Interviewer: The target is a phosphoinositide phospholipase C from amniotes, possibly just one domain: MRSYVSFLFMQLISGYQLPPSNLSRTNKADPLVQIEIHGVPEDQVKQQTCVIKSNALCPRWNETFTFNVQVPELALVRFAVEDQISLAANEFLGQYTLPLLCMNKGYRHVPLFSKLGDRLDPASLFVYIWYY

The starting design is an 83-residue minibinder: DKEELEEAIKRYFKFLPSASKSQKKLIVLALKAILRASIRSMSDDFIVKVLLDLYQVVKEKGDRDLFQIFLKLVQLFFRKRKN

Predicted starting complex, target first:
């Protein structure tokens, strides 16, 4: 019998060479990561890391997040990396979106892509992923 | 594994006509991510089988947007195999 609730545990450890933004100079961004669950209305949720000041080269968040997912079969996990331009405004740097059930468990490098899905090599995140 | 992956692709693809504009964008990104990974790890026969199954869904639904998304996935497959 399949459980109707899945537990997603994620540690957002660090970033690597995050992409430049139109408004920030290379390596000077103030990055944060939005972790989004998309799916059935009950599963729509967003959590985020703190902002790291002036470090797009190797920001280190080391933050843990948990999510309860009612319908994991329809759940998408999205990482959205943003540069905090002001207290009220962020600029997109990169993203990765994939189905929850297609995520590999354990310590993983997460490649970053543009809004249109083009690879932003070598930009990536380093995360720990577990789900039940 | 291969059956779970194929079922996931079909499930999301079948949902697209019912999805909101924002949901469609996210699903397309997810389908592209899965396809890229599959091209590196799976046989061409498997991927062709999946694409044919998706085309069957396109014919059943008759949705213009779904057909355009299908074409993008086919183009991605051929582009990645181009050498």
């Amino acid at each position: 019998m399949r459980s109707y609730v899945s537990f997603l545990f994620m540690q957002l450890i660090s970033g690597y060479q995050l992409p430049p933004s139109n408004l920030s100079r290379t390596n000077k961004a103030d990055p944060l990561v939005q972790i989004e669950i998309h799916g059935v209305p009950e599963d729509q949720v967003k959590q985020q890391t703190c902002v790291i000041k002036s470090n797009a080269l190797c920001p280190r968040w080391n933050e843990t997040f948990t999510f309860n997912v009612q319908v994991p079969e329809l759940a998408l996990v999205r990482f959205a990396v943003e540069d905090q331009i002001s207290l009220a405004a962020n600029e997109f740097l990169g993203q990765y979106t994939l189905p929850l059930l297609c995520m590999n468990k354990g310590y993983r490098h997460v490649p970053l892509f543009s809004k249109l899905g083009d690879r932003l090599d070598p930009a990536s995140l380093f995360v720990y992923i577990w789900y039940y | 594994d291969k059956e779970e992956l194929e079922e996931a692709i079909k499930r999301y693809f079948k949902f697209l006509p019912s999805a909101s504009k924002s949901q469609k964008k996210l699903i397309v990104l997810a389908l592209k991510a899965i396809l890229r990974a599959s091209i590196r790890s799976m046989s061409d026969d498997f991927i062709v089988k999946v694409l044919l199954d998706l085309y069957q869904v396109v014919k059943e639904k008759g949705d213009r947007d779904l057909f355009q998304i299908f074409l993008k996935l086919v183009q991605l497959f051929f582009r990645k195999r181009k050498n």

How does it sit?

Designer: Binder helix 1 lies against the target's E73 to L76 stretch and P99. Helix 2 crosses the strands bearing H38, R78 and Y96 to P99, reaching the loop from F113 to G117. All structures and binding changes here are computed, not measured.

Interviewer: The first candidate makes L26R, L29W and A30L in binder helix 2. What happens?

Designer: L26 rests on target H38 and R78, L29 grazes the strands and loop, and A30 sits against T97, L98 and P99. Predicted affinity decreases sharply, and no reliable pose emerges. Added bulk or a positive charge near R78 could be responsible.

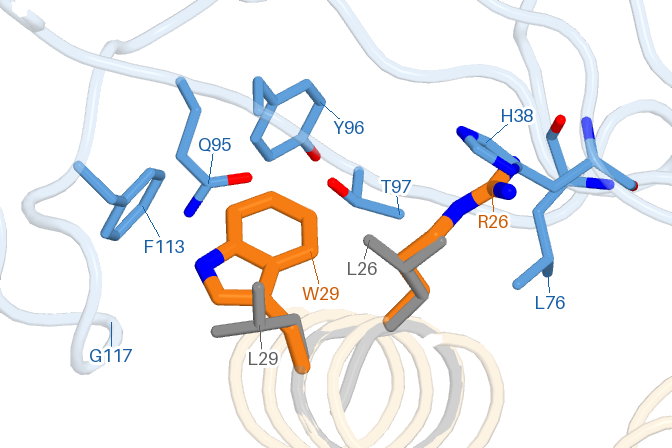
L26R and L29W overlaid on the earlier pose near target H38, Q95 and T97, with old side chains gray, new ones orange and target residues blue. The close-ups each come from a single predicted structure, whose polar contacts are dashed; the text goes by what most predictions agree on, which may be fewer bonds.

Interviewer: And A30G alone?

Designer: This removes the methyl group facing target T97 to P99. Predicted affinity is essentially unchanged. Glycine only brushes that patch, so the methyl seems dispensable.

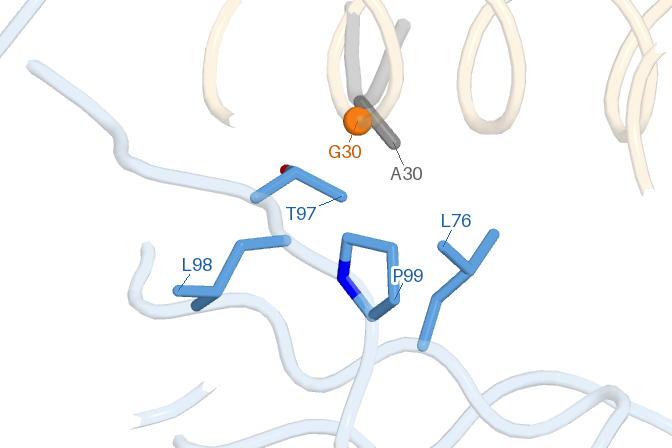
A30G beside target L76, T97, L98 and P99.

Interviewer: What about Y12R, L26D and A30Y?

Designer: Binder Y12 hydrogen-bonds to the target backbone at E73 and A75 and lies against L74, L76 and P99. L26 and A30 cover the strands. The candidate is predicted to bind far worse, with no dependable placement. Two charges replace largely nonpolar side chains and a ring replaces a methyl, and any of these might disrupt packing.

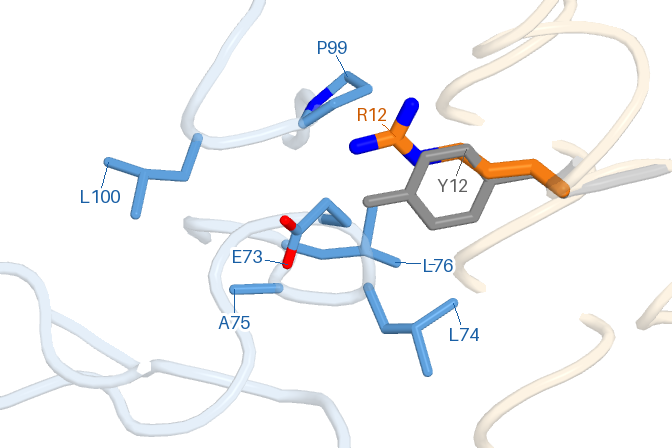
Y12R overlaid on the earlier pose near target E73, L74, L76 and P99.

Interviewer: Suppose we take R11K, L26F and L29I.

Designer: Binder R11 touches target E73 and L74, hydrogen-bonding to the E73 backbone. L26 meets H38 and R78, while L29 is only loosely engaged. The predicted loss is large, and the pose is uncertain. Each replacement keeps its chemical class, so shape may matter, though I can't say where.

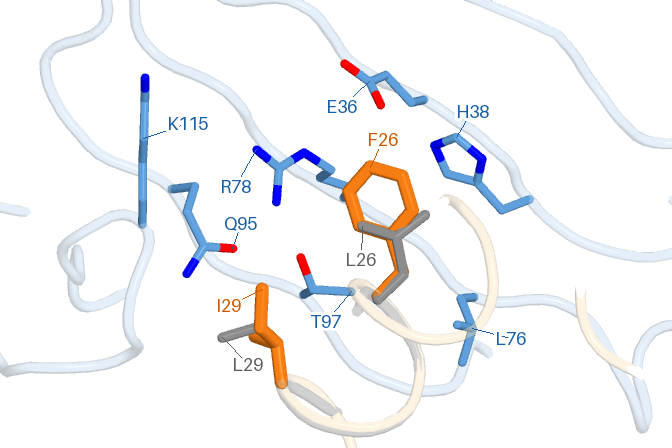
L26F and L29I overlaid on the earlier pose near target H38, R78 and T97.

Interviewer: How does R11M fare by itself?

Designer: It changes that same binder arginine beside target E73 and L74. The modelled interaction gets weaker, without a trustworthy pose. Methionine's side chain cannot donate a hydrogen bond, which may matter in this starting arrangement.

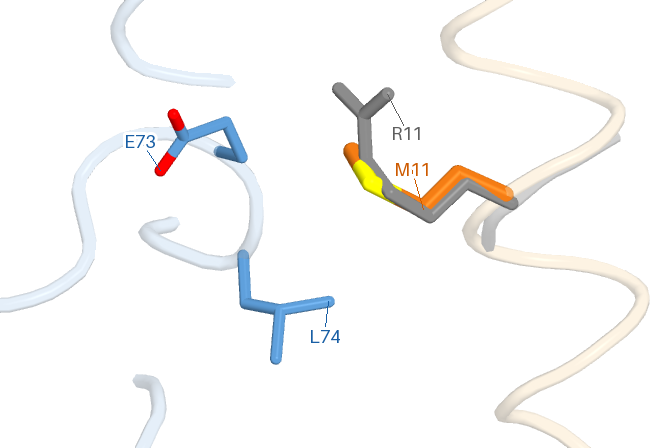
R11M beside target E73 and L74.

Interviewer: And the aromatic replacements R11Y, Y12F and A30F?

Designer: Binder R11 and Y12 both hydrogen-bond to the target backbone around E73, and A30 faces T97 to P99. Together the replacements are predicted to diminish binding greatly, leaving the placement unresolved. Lost hydrogen bonds or crowding at position 30 are plausible causes.

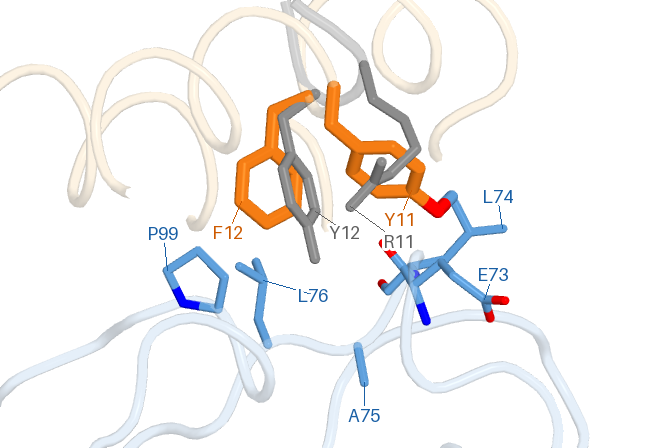
Y12F and R11Y near target E73, L74, L76 and P99.

Interviewer: What do L26Q, A33D and I34L do?

Designer: Binder L26 contacts target H38 and R78, A33 contacts Y96, and I34 contacts P99 and C102. Predicted affinity decreases steeply, and again there is no credible pose. Burying aspartate against Y96 could be costly, but its effect isn't separable from the others.

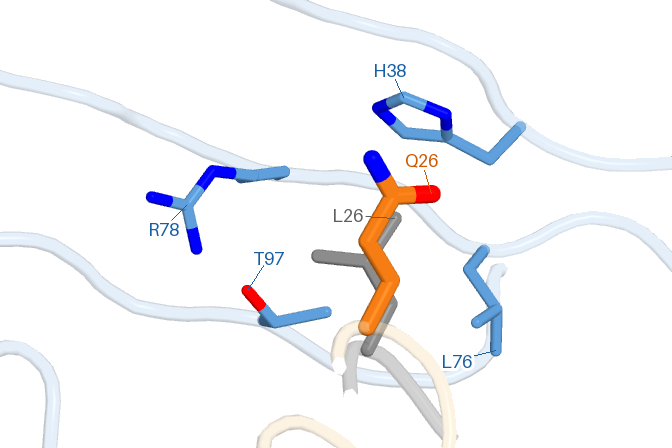
L26Q overlaid on the earlier pose near target H38, L76, R78 and T97.

Interviewer: How about L5E, Y12L and I34T?

Designer: Binder L5 skims target C102, Y12 makes its backbone hydrogen bonds and nonpolar contacts, and I34 leans on P99 and C102. Predicted affinity increases, and this becomes the incumbent.

E5 now rests on C102, while L12 and T34 touch the target only lightly. Binder A8 gains P99, R11 leaves L74, and K32 shifts its backbone hydrogen bond from L116 to G117. Binder R36 loses its bond to G117 and nears the like-charged R119. Smaller side chains may let the helices settle differently. Y12's hydrogen bonds are evidently not essential in this combination.

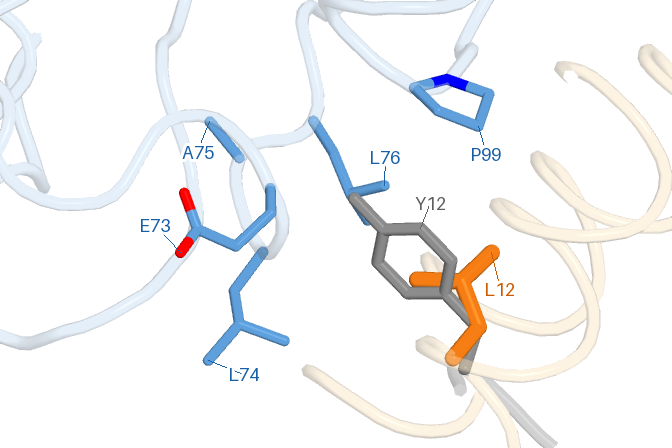
Y12L near target E73, L74, L76 and P99.

Interviewer: On that incumbent, what does L26K do?

Designer: Binder L26 now touches target T97 as well as H38 and R78. Lysine is predicted to bind worse. It keeps H38 and R78 but loses T97. I infer that a positive charge near R78 suits this site less well than a compact, neutral leucine.

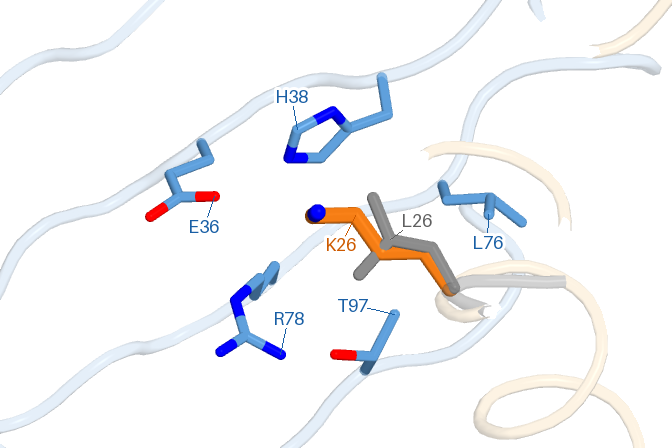
L26K near target H38, R78 and T97.

Interviewer: What comes of K2A, F15Y and K72R?

Designer: Binder K2 has no lasting target contact, and F15 grazes L74. K72, in helix 4, lies against L116 and forms a salt bridge with D118. There is a predicted gain, so all three carry forward.

Y15 settles onto L74, and R72 keeps lysine's contacts while adding a hydrogen bond to the L116 backbone. A2 makes no steady contact, and binder L26 loses T97. Either firmer contact could help; arginine's broad tip can serve several acceptors at once.

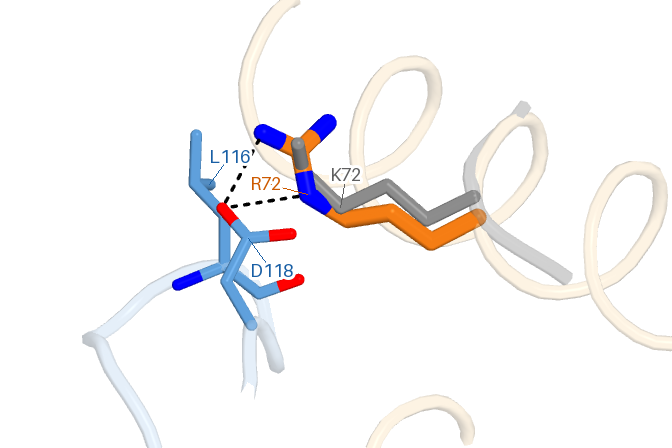
K72R beside target L116 and D118.

Interviewer: And A33N?

Designer: Binder A33 sits against target Y96. The modelled interaction stays about as strong, so the incumbent stands. Asparagine retains Y96 and hydrogen-bonds to the T97 backbone, while binder L12 takes over P99 from A8 and R36 leaves R119. The new bond may merely repay the cost of taking an amide out of water.

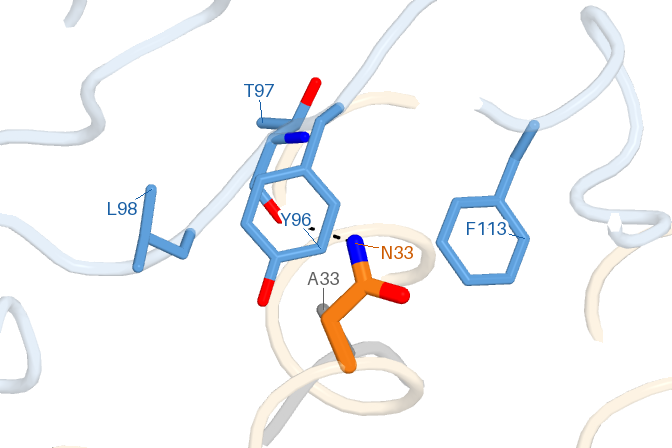
A33N near target Y96, T97 and L98.

Interviewer: What if R11E, A30G and R36I come together?

Designer: Binder R11 touches target E73, A30 covers L76 and T97 to P99, and R36 rests on F113 near R119. This is predicted to diminish binding.

E11 and I36 keep E73 and F113, but G30's contacts are faint. Binder L12 slides off L76, K32 gains a salt bridge to D118, and R72 stops resting on L116. Since A30G alone was neutral earlier, I suspect the other replacements, perhaps glutamate facing acidic E73.

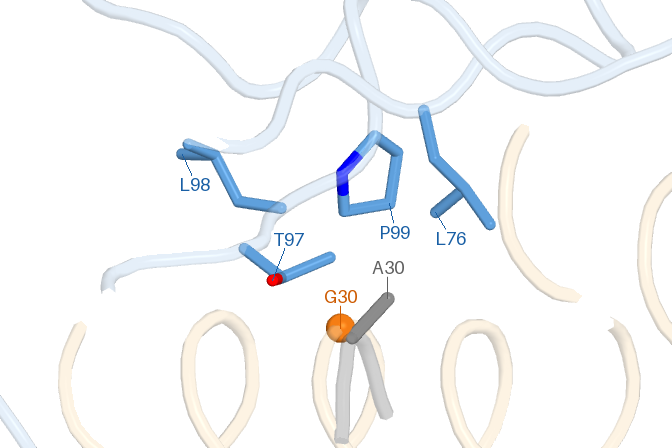
A30G near target L76, T97, L98 and P99.

Interviewer: What about E4K?

Designer: Binder E4 lightly brushes target L101 and C102. The replacement is predicted to boost binding and joins the incumbent. K4 hydrogen-bonds to N104, probably because lysine's longer side chain can deliver a donor to that loop.

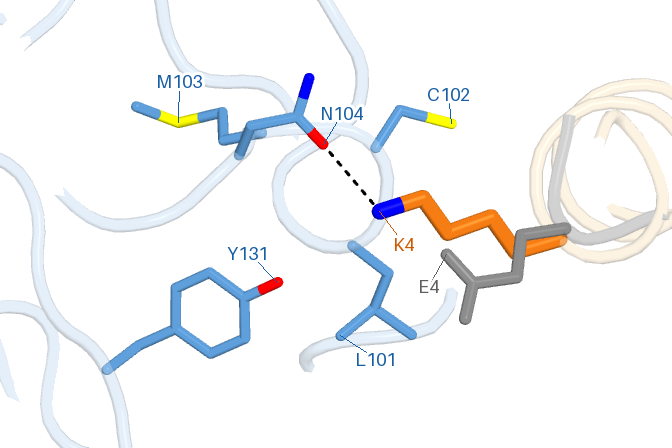
E4K near target L101, C102 and N104.

Interviewer: And Y15G, L29K and R72N?

Designer: Binder Y15 lies on target L74, L29 skims R78 and its neighbours, and R72 engages L116 and D118. The modelled interaction gets much weaker, with no convincing pose. Removing a ring and a salt-bridging charge while putting lysine near R78 offers several possible causes.

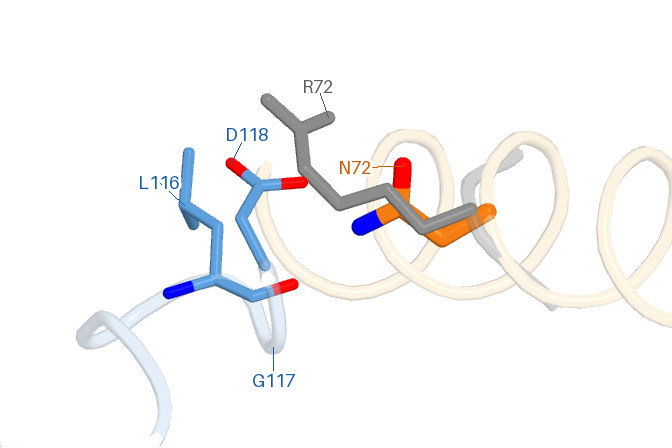
R72N overlaid on the earlier pose near target L116, G117 and D118.

Interviewer: Does S38F change anything?

Designer: Binder S38 has no persistent target contact. Predicted affinity decreases. Phenylalanine finds no steady partner either, yet binder K4 loses its hydrogen bond to N104, Q23 loses its bond to the G39 backbone, and L12 leaves L76. Binder K32 and R36 gain backbone bonds, while D65 approaches the like-charged D118. The ring may shift the binder indirectly, but the contacts don't show how.

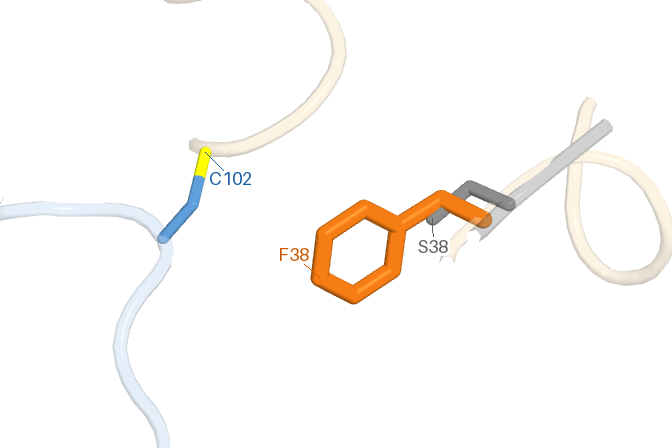
S38F with target C102.

Interviewer: How do Y15H, L26A and I69T fare?

Designer: Binder Y15 contacts target L74, L26 contacts H38 and R78, and I69 contacts L116. The result is a large predicted loss.

H15 keeps L74, but A26 reaches only H38, T69 scarcely meets L116, and binder E5 leaves C102. New polar contacts from binder Q23 and K32 apparently cannot offset the thinner nonpolar packing.

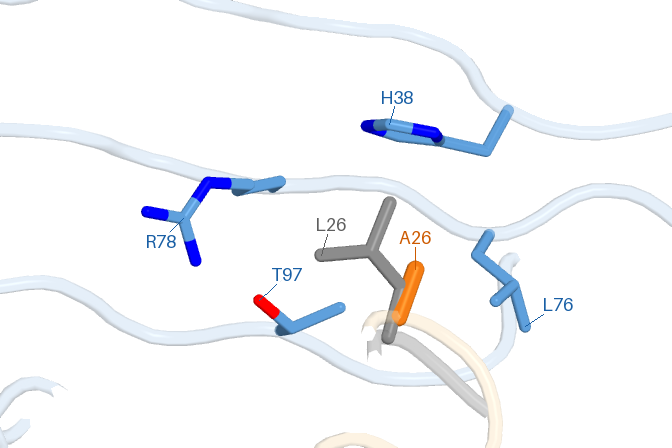
L26A near target H38, L76, R78 and T97.

Interviewer: And R11K, A30G and E60K?

Designer: Binder R11 touches target E73, A30 covers L76 and T97 to P99, and E60 has no stable target contact. Predicted affinity holds roughly level, so the incumbent remains.

K11 keeps E73, G30 touches lightly, and K60 stays unengaged. Binder L12 trades L76 for L74 and P99, I27 picks up L76, and A8 leaves P99. Keeping the positive charge and redistributing the packing may explain the tolerance.

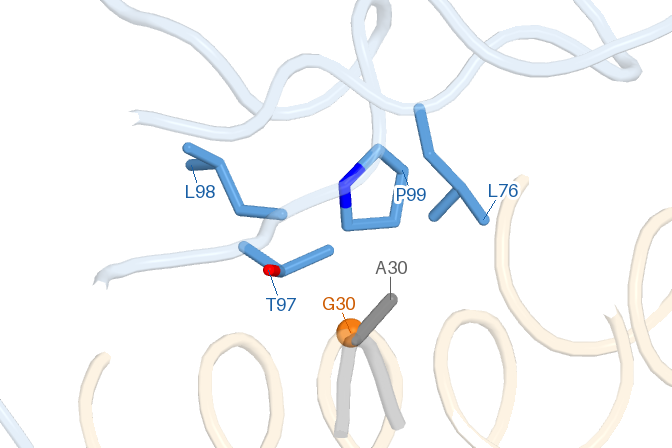
A30G against target L76, T97, L98 and P99.

Interviewer: Which design comes out best overall?

Designer: The incumbent carrying K2A, E4K, L5E, Y12L, F15Y, I34T and K72R: DAEKEEEAIKRLFKYLPSASKSQKKLIVLALKATLRASIRSMSDDFIVKVLLDLYQVVKEKGDRDLFQIFLRLVQLFFRKRKN

It is predicted to bind far better than the start, and its modelled interface is confident.

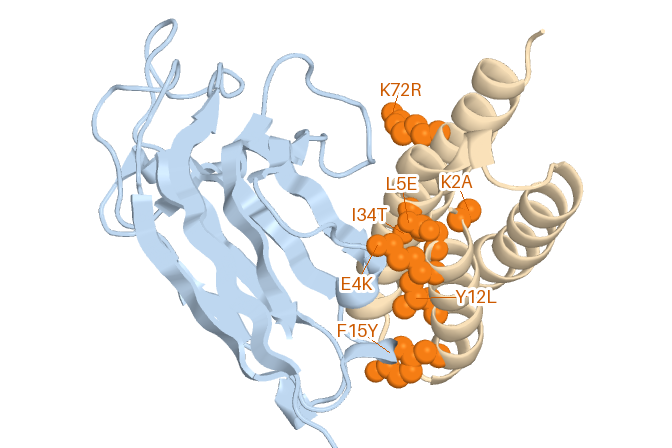
The final complex, with the target pale blue, the binder pale orange and side chains that differ from the start as orange spheres.

Interviewer: What does this target want from a binder?

Designer: The predictions favor compact nonpolar side chains in the middle: binder L26 against target H38 and R78, A30 over T97 to P99, and A33 on Y96. Glycine is tolerated at 30 and asparagine at 33.

Along helix 1, they favor lysine at 4 for N104 and a positive side chain at 11 beside E73. The best design also has E5 on C102, A8 on P99, L12 on L76 and Y15 on L74. At the target's L116 to D118 loop, binder K32 bonds to the backbone, I69 supplies nonpolar packing, and R72 pairs with D118. Of the retained replacements, only E4K shows its predicted benefit alone.

The predictions argue against lysine at 26 and phenylalanine at 38. On evidence from combined replacements, they also discourage other departures from L26, bulk at 30, and shrinking the side chains that meet target L74 and L116.